Tuning an antibody against a bacterial methyltransferase-domain protein

The target is a SAM-dependent methyltransferase RsmB/NOP-type domain-containing protein from unclassified Desulfobacteraceae, possibly just one domain of it. The site spans helices, a short strand and loops, and is rich in charged side chains. The binder is an antibody Fv, numbered sequentially along each chain. All structures and outcomes here are computed, and none comes from an experiment.

Target sequence: MTGPRKAKLVELQKRTILRGYDLLKVKGTMVYATCTYHPLENEAVVDYLLKNREAELLPIETGPAGEPGLTQWQKEHYDRSLQKTVRFYPHRLDSVGFFMARIGKPG

Starting antibody: VH: EVQLVESGGGLVQPGGSLRLSCAASGFTFSIYDMVWVRQAPGKGLEWVAFISYNGRFKYYADTMKGRFTISRDNSKNTLYLQMNSLRAEDTAVYYCTREDLSPKTLGVWGQGTLVTVSS VL: DIQMTQSPSSLSASVGDRVTITCSASSSVSYLYWYQQKPGKSPKPWIYRATKLHSGVPSRFSGSGSGTDFTLTISSLQPEDFATYYCQHQGVDTDTFGQGTKVEIK

Predicted complex (target, then binder):
């Protein structure tokens, strides 16, 4: 995916995660998931939510196959709680998700 | 009520060891990252160590690396700090703290346990 | 590690005074917090993400700044505001406190 198309996709993902969060009930939870590995579509979008809302990241129970999400990509540093997000590498697992974040709205 | 209670402080000679414990109650301990912070008498706050909710990630201040070990037992709702090779400059009140989920401040503190390292 | 330097180290002020405390980081920080500590007590969260007041903090407090330079301001100092204030950077694998600024009654 080229630069301008990637930037438009990421902006849509940011708007979508905010809208999803804003629709949550107090104490509700949601999942943000993608089928890609690029940090700009994953950790960066979740980090954007954390900077713009009072959202919580909650643990995900995945067994031994899940890897923690990135807290850094190139020059960008993401919130340390991104370690609670999960990456799956499909060649090692029979899985459809590549990245998942479990998000709570505090009461 | 949400509570953290530290124990295990005391007087120890240089080169000695101590193990601090922190008992957590009133919240689901296993989903919170935990931190040790110390404060020497009349001095400022100093971060000591961090442990993630599941114990997978552990980080230390440079001056504590190799001497201190943070750990947790989620089945006992307890945080630990093993301190080895203690020095006079380790004399401080040691606070157990909980990093809240949002905002991610150190929002819950114990009252601290005093460690005195003296000949 | 990022170094956090607070200025001044201490100050004396009267009730009603405007008080400004600064915190400078050795390199750019994304997550800057302030804590209040009274003698004999554990610290309390005060300001998060540089500018947002923690729950229960009076509106006479404000935070500002980004990058390397941050301020905590008390618009009209009250008796309960005499305390030591710490800035803190929360990084990925390190946290760093400033050395503190003690605010004393004159």
């Amino acid at each position: 995916m080229t630069g301008p198309r990637k930037a438009k996709l990421v902006e849509l993902q940011k708007r979508t995660i905010l809208r999803g969060y804003d629709l949550l009930k107090v104490k509700g939870t949601m999942v943000y998931a993608t089928c890609t590995y690029h940090p700009l579509e994953n950790e960066a979008v979740v980090d954007y939510l954390l900077k713009n809302r009072e959202a919580e990241l909650l643990p995900i129970e995945t067994g031994p196959a899940g890897e923690p999400g990135l807290t850094q990509w190139q020059k960008e540093h993401y919130d340390r709680s991104l370690q609670k997000t999960v990456r799956f590498y499909p060649h090692r697992l029979d899985s459809v998700g590549f990245f998942m974040a479990r998000i709570g709205k505090p009461g | 009520e949400v509570q953290l209670v530290e124990s295990g402080g005391g007087l120890v000679q240089p080169g000695g060891s101590l193990r601090l414990s922190c008992a957590a109650s009133g919240f689901t301990f296993s989903i919170y990252d935990m931190v040790w912070v110390r404060q020497a008498p009349g001095k400022g706050l100093e971060w000591v160590a961090f442990i993630s909710y599941n114990g997978r990630f552990k980080y230390y201040a440079d001056t504590m690396k190799g001497r201190f070990t943070i750990s947790r037992d989620n089945s006992k709702n307890t945080l630990y700090l093993q301190m080895n090779s203690l020095r006079a400059e380790d004399t401080a009140v040691y606070y157990c703290t909980r990093e809240d989920l949002s905002p991610k401040t150190l929002g819950v503190w114990g009252q601290g346990t005093l460690v005195t390292v003296s000949s | 590690d990022i170094q956090m330097t607070q200025s001044p180290s201490s100050l004396s002020a009267s009730v009603g005074d405007r008080v400004t405390i600064t915190c400078s980081a050795s390199s750019s920080v994304s997550y800057l917090y302030w804590y209040q500590q009274k003698p004999g007590k554990s610290p309390k969260p005060w300001i998060y993400r540089a500018t947002k007041l923690h729950s229960g903090v009076p509106s006479r407090f404000s935070g500002s700044g980004s990058g390397t330079d941050f301020t905590l301001t008390i618009s009209s100092l009250q008796p309960e505001d005499f305390a030591t204030y710490y800035c803190q950077h929360q990084g990925v694998d390190t946290d760093t406190f400033g050395q503190g600024t003690k605010v004393e009654i004159k």

Each variant builds on the best design so far, the incumbent. The first puts lysine in place of heavy-chain Arg56 and methionine in place of heavy-chain Phe57 and Leu101. On the target, the arginine touches Glu67 and Pro68, the phenylalanine Pro68 and Gln83, and the leucine Glu56. Were the binder to take these on, the predicted result would be a large loss of binding, so they are dropped. No reliable arrangement of the complex emerges to explain why.

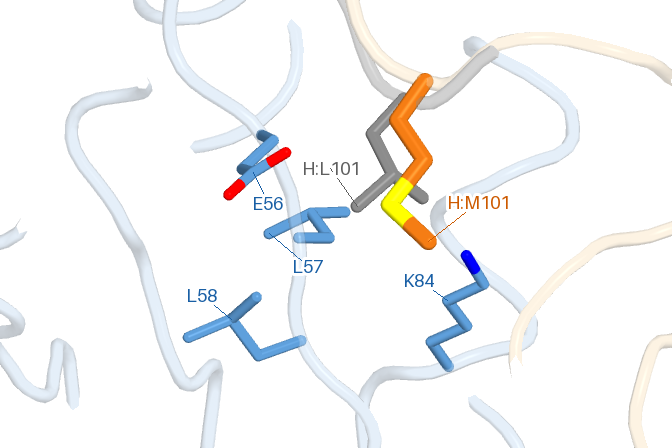
Methionine in place of heavy-chain Leu101 near target Glu56 and Lys84, with the old side chain gray, the new one orange and target residues blue. Only one of the repeated predictions is pictured each time, with dashes for its possible hydrogen bonds; the description keeps to bonds found in a majority of the models.

Next come alanine in place of heavy-chain Ser102, which hydrogen-bonds to the backbone of target Glu54, and lysine in place of heavy-chain Pro103, which grazes that glutamate. The modelled complex binds more tightly, and this variant becomes the incumbent. The alanine rests against target Glu54, while the lysine still only grazes it. With hydrogen bonds and some packing lost, the contacts do not explain the gain.

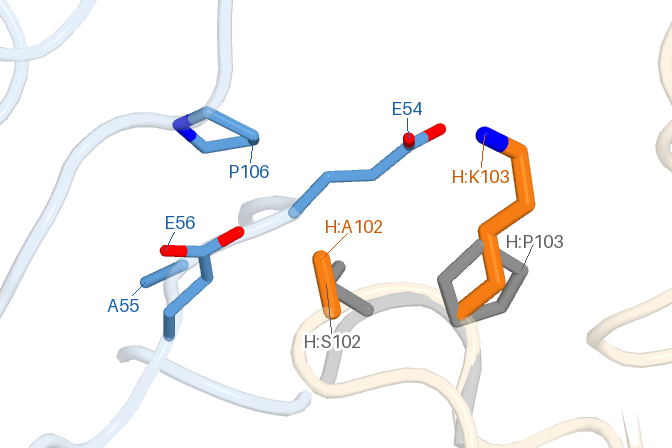
Alanine and lysine in place of heavy-chain Ser102 and Pro103, near target Glu54 and Pro106.

Alanine in place of heavy-chain Ile31 accompanies threonine and asparagine in place of light-chain Ser30 and Arg49. On the target, the isoleucine meets Pro59 and Lys84, the serine brushes Lys51, and the arginine hydrogen-bonds to the backbone of Leu50 and Arg53. Predicted association is strongly disfavored, and the incumbent stays. The proline packing and the arginine's bonds disappear, suggesting that the shorter side chains cannot reach.

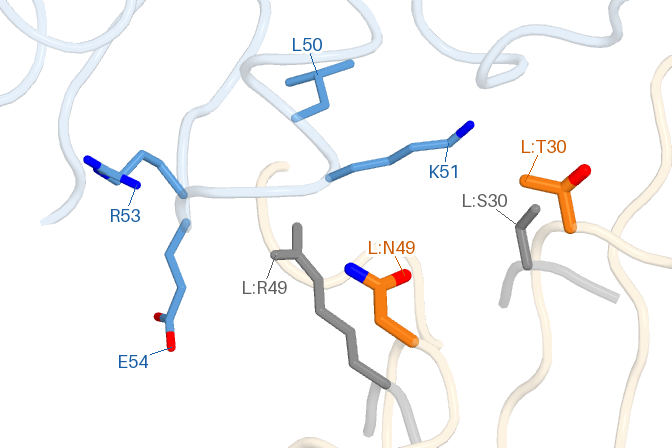
Threonine and asparagine in place of light-chain Ser30 and Arg49, near target Leu50, Lys51 and Arg53.

Another variant has tryptophan in place of heavy-chain Tyr53, which lies against target Pro59 and Lys84. Phenylalanine replaces light-chain Tyr31, which touches target Lys51 and Asp79, and serine replaces light-chain Thr94, at the fringe of target Arg80. Its affinity is estimated to be higher, so all three carry forward. The tryptophan keeps the packing and hydrogen-bonds to target Gln83, as heavy-chain Asp33 now does too. The phenylalanine retains only the lysine contact, and the serine stays peripheral. Tryptophan's broad ring and hydrogen-bond donor may account for the gain, though its effect is not isolated.

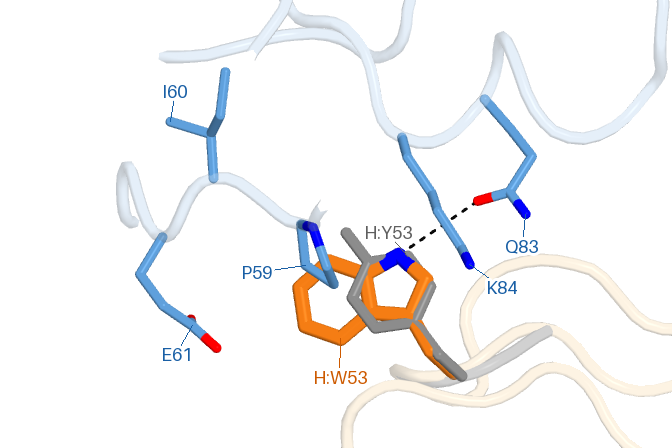
Tryptophan in place of heavy-chain Tyr53, near target Pro59, Gln83 and Lys84.

Aspartate now goes in place of light-chain Ser30, which brushes target Lys51. Glycine replaces heavy-chain Thr105 and asparagine replaces light-chain Ala50, neither a steady contact. What these replacements do to predicted binding is strengthen it, and they join the incumbent. The aspartate lies against target Lys51 and forms a salt bridge, while the other two remain out of contact. Charge pairing is the likeliest reason, although indirect effects on loop shape are possible.

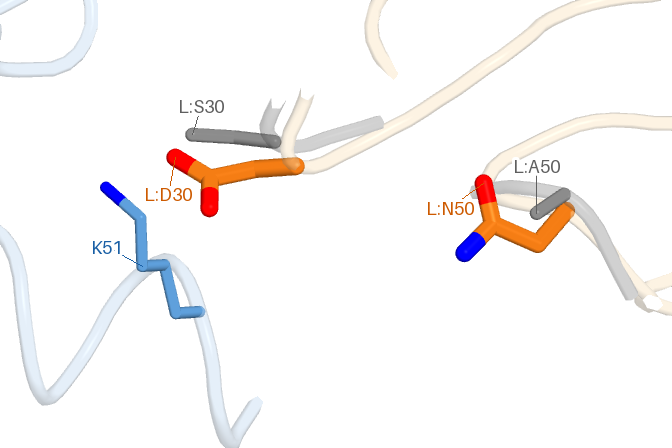
Aspartate and asparagine in place of light-chain Ser30 and Ala50, shown with target Lys51.

Valine in place of heavy-chain Arg56, the salt-bridge partner of target Glu67, comes with lysine and isoleucine in place of light-chain Tyr48 and Arg49, which hydrogen-bond to target Glu54 and the Leu50 backbone. The computed interface is far worse than the incumbent's, and the variant is set aside. Valine and isoleucine make no lasting contact, and lysine scarcely reaches the glutamate despite its opposite charge. Losing three polar anchors probably outweighs the salt bridges gained elsewhere.

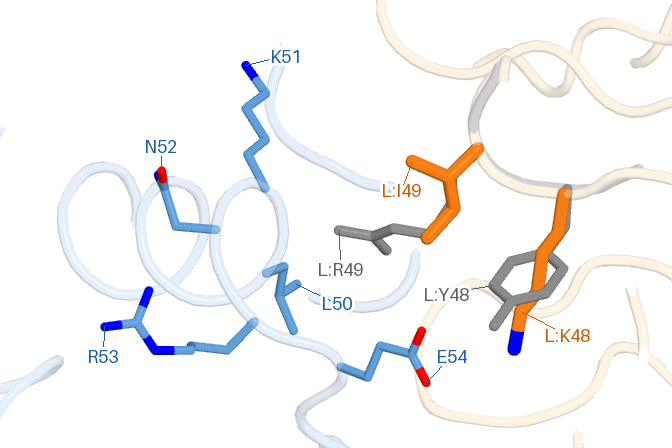
Lysine and isoleucine in place of light-chain Tyr48 and Arg49, near target Leu50 and Glu54.

Leucine goes in place of heavy-chain Phe50, and isoleucine in place of heavy-chain Ser52 and Leu101. The originals touch target Arg80, Gln83 (faintly) and Glu56, respectively. Adopting them would bring a large predicted loss, so the incumbent holds. The new residues keep those contacts, but heavy-chain Asp33 and Trp53 lose their bonds to target Gln83, and heavy-chain Ile31 leaves target Pro59. The altered shapes may displace their neighbors.

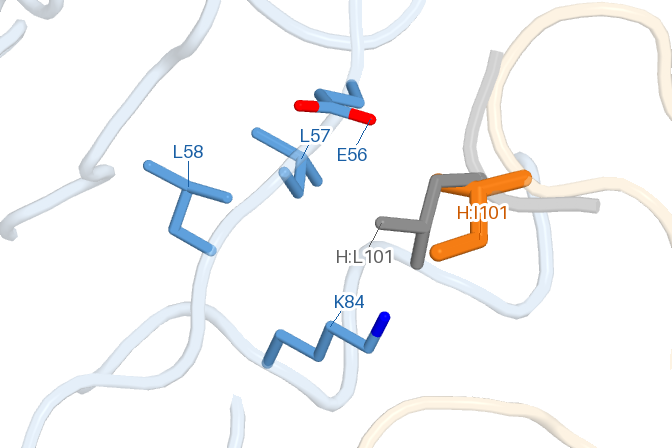
Isoleucine in place of heavy-chain Leu101, near target Glu56 and Leu58.

Asparagine in place of heavy-chain Ile31, which meets target Pro59 and Lys84, joins leucine and asparagine in place of light-chain Asp30 and Asp95, which form salt bridges with target Lys51 and Arg80. The modelled complex binds far less tightly, and nothing carries forward. Heavy-chain Asn31 preserves the old contacts, but the bridges give way to simple packing and a hydrogen bond, respectively. Removing two acids that face basic residues is the probable cost.

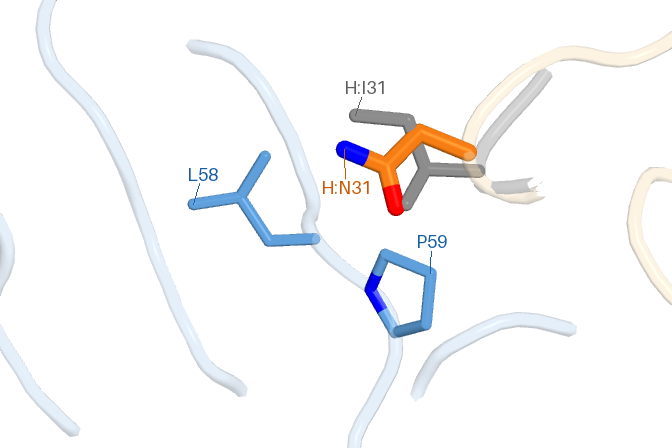
Asparagine in place of heavy-chain Ile31, near target Leu58 and Pro59.

Isoleucine goes in place of heavy-chain Phe57, which covers target Pro68 and Gln83. Asparagine and leucine replace light-chain Tyr48 and Arg49, the partners of target Glu54 and Leu50. For this binder, predicted association is strongly disfavored, leaving the incumbent unchanged. The isoleucine keeps both contacts, but the two light-chain positions disengage, which again suggests that their reach and hydrogen bonds matter.

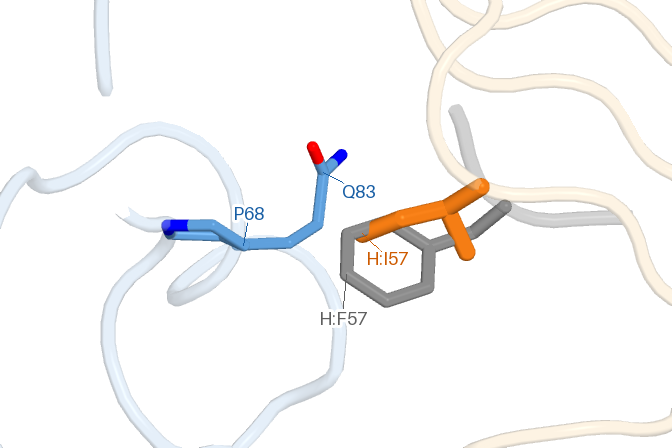
Isoleucine in place of heavy-chain Phe57, near target Pro68 and Gln83.

Arginine in place of heavy-chain Lys104, which bonds to target Asp79 and Ser81, is paired with alanine in place of light-chain Asn50, which has no steady contact. Affinity is estimated to be close to that of the incumbent, which stays. Arginine keeps the salt bridge to the aspartate, loses the serine hydrogen bond and sits near the like-charged target Arg80. The alanine remains out of contact. Either basic side chain seems to serve here.

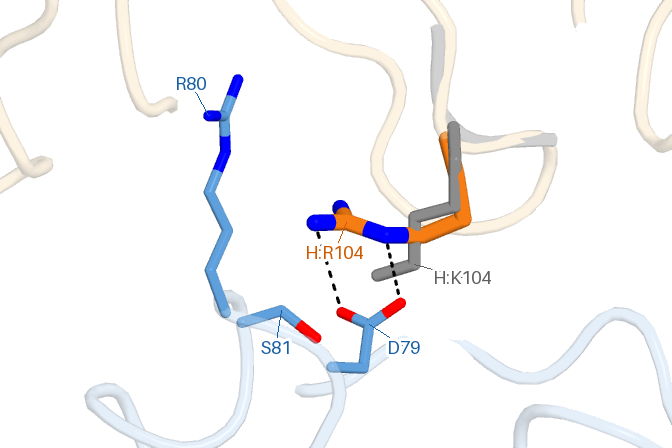
Arginine in place of heavy-chain Lys104, near target Asp79, Arg80 and Ser81.

Lysine goes in place of both heavy-chain Phe50 and light-chain Tyr48, which lean on target Arg80 and Glu54. Leucine replaces light-chain Gly91, whose backbone hydrogen-bonds to that arginine. Together they greatly weaken predicted binding and are discarded. The complex has no dependable pose, so crowding around the arginine is only a guess.

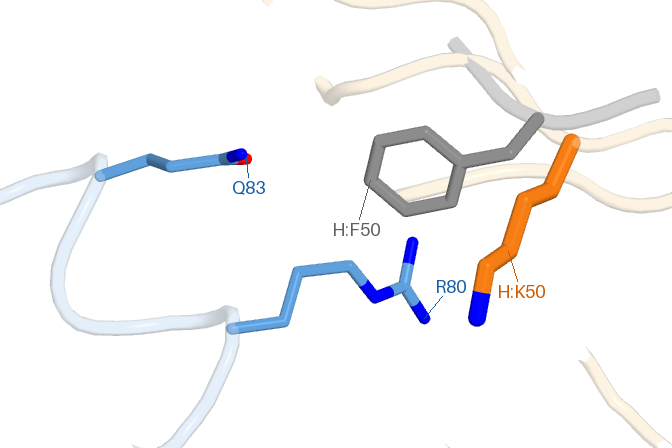
Lysine in place of heavy-chain Phe50, near target Arg80 and Gln83.

Arginine in place of heavy-chain Glu99 and histidine in place of light-chain Asp95 change both salt-bridge partners of target Arg80. Leucine also replaces heavy-chain Phe57, over target Pro68 and Gln83. The predicted interface is much poorer, and the incumbent remains. The new arginine faces a like charge, histidine offers only a hydrogen bond, and leucine slips off the proline. Losing the paired acids probably does much of the damage.

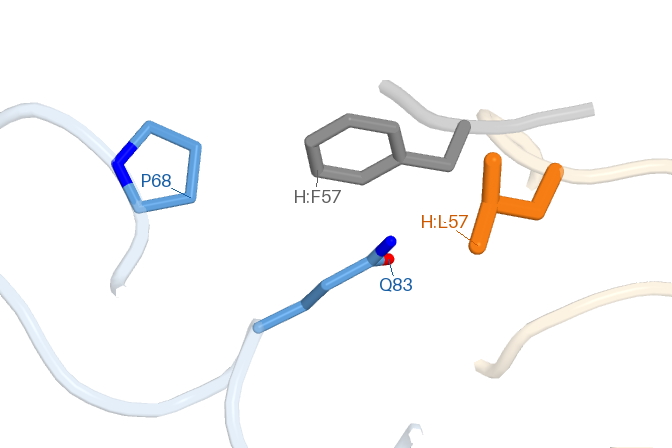
Leucine in place of heavy-chain Phe57, near target Pro68 and Gln83.

Next, arginine goes in place of heavy-chain Asp33, which hydrogen-bonds to target Gln83, and glutamine in place of heavy-chain Phe50, against target Arg80. Were the binder to take on both, predicted binding would hardly change, so the incumbent is kept. The glutamine only skims target Arg80, but the new arginine lies against it despite their shared charge, and still bonds to target Gln83. It may supply the packing that the ring gave up.

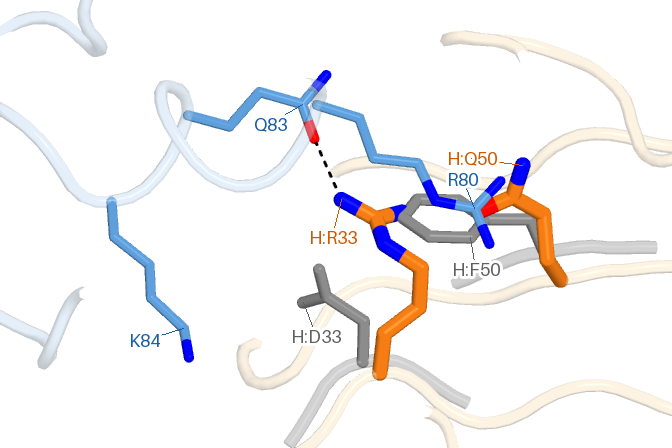
Arginine and glutamine in place of heavy-chain Asp33 and Phe50, near target Arg80 and Gln83.

Phenylalanine in place of heavy-chain Leu101, which touches target Glu56, comes with proline and arginine in place of light-chain Arg49 and Ser94, which bond to target Leu50 and graze target Arg80, respectively. The complex is predicted to bind far less tightly, and the variant is dropped. Without a trustworthy pose, the cause stays open.

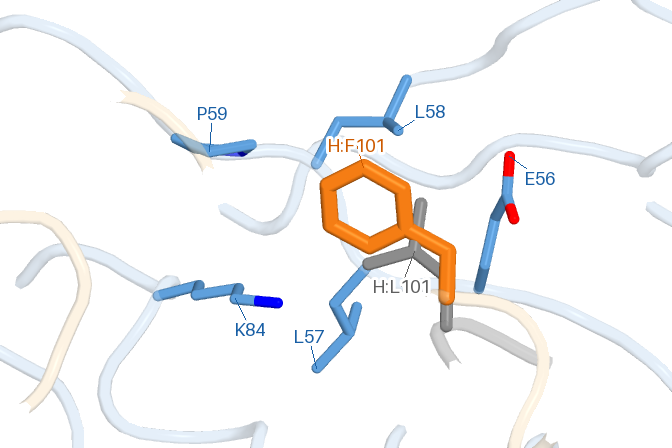
Phenylalanine in place of heavy-chain Leu101, near target Glu56 and Leu58.

Arginine and isoleucine go in place of heavy-chain Leu101 and Lys104, and histidine in place of light-chain Tyr48. On the target, the leucine touches Glu56, the lysine Asp79 and Ser81, and the tyrosine Glu54. Predicted association is disfavored relative to the incumbent, which stands. Arginine gains a salt bridge with target Glu56, but isoleucine loses contact and histidine nearly does. One new bridge apparently cannot repay those losses.

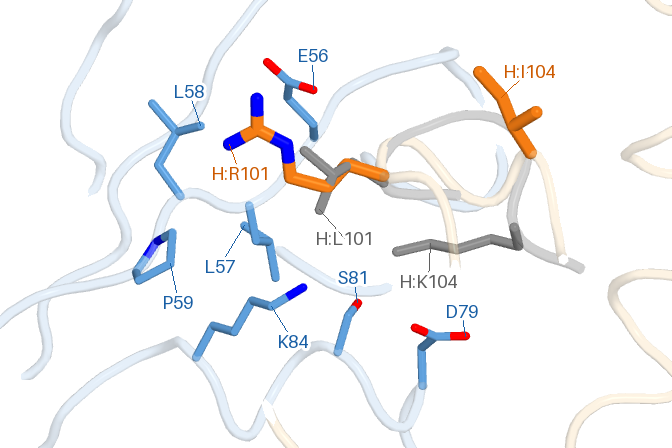
Arginine and isoleucine in place of heavy-chain Leu101 and Lys104, near target Glu56, Asp79 and Ser81.

The best design overall is the fifth variant, predicted to bind far better than the start, with a confidently modelled interface. It carries heavy-chain Trp53, Ala102, Lys103 and Gly105, and light-chain Asp30, Phe31, Asn50 and Ser94.

Final antibody: VH: EVQLVESGGGLVQPGGSLRLSCAASGFTFSIYDMVWVRQAPGKGLEWVAFISWNGRFKYYADTMKGRFTISRDNSKNTLYLQMNSLRAEDTAVYYCTREDLAKKGLGVWGQGTLVTVSS VL: DIQMTQSPSSLSASVGDRVTITCSASSSVDFLYWYQQKPGKSPKPWIYRNTKLHSGVPSRFSGSGSGTDFTLTISSLQPEDFATYYCQHQGVDSDTFGQGTKVEIK

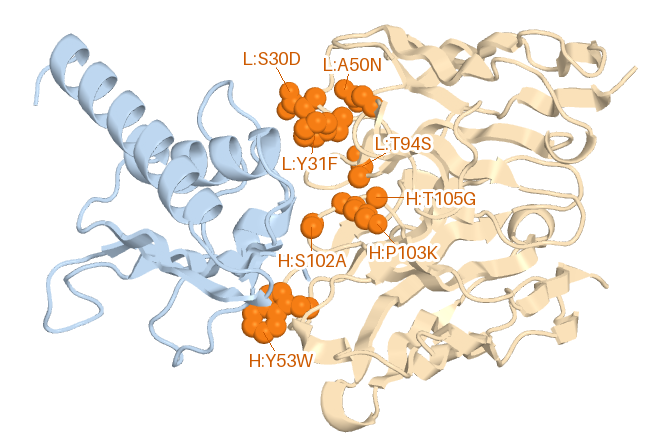
The final complex, with the target pale blue, the binder pale orange and side chains that differ from the start as orange spheres.

The predictions favor a binder that answers this target's charges. That means acids at heavy-chain 99 and light-chain 95 for target Arg80, an acid at light-chain 30 for target Lys51, and bases at heavy-chain 56 and 104 for target Glu67 and Asp79. They also favor hydrophobic packing from heavy-chain Ile31, Trp53 and Phe57 over target Pro59 and Pro68, and from heavy-chain Leu101 on target Glu56. Long hydrogen-bonding side chains, light-chain Tyr48 and Arg49, suit target Glu54 and the Leu50 backbone.

Since replacements come in groups, these assignments are inferences. The predictions argue against removing the acids around target Arg80, shortening those light-chain hydrogen-bond donors, or assuming that hydrophobic side chains are interchangeable. A positive charge near target Arg80 appears tolerable when both of its acidic partners remain.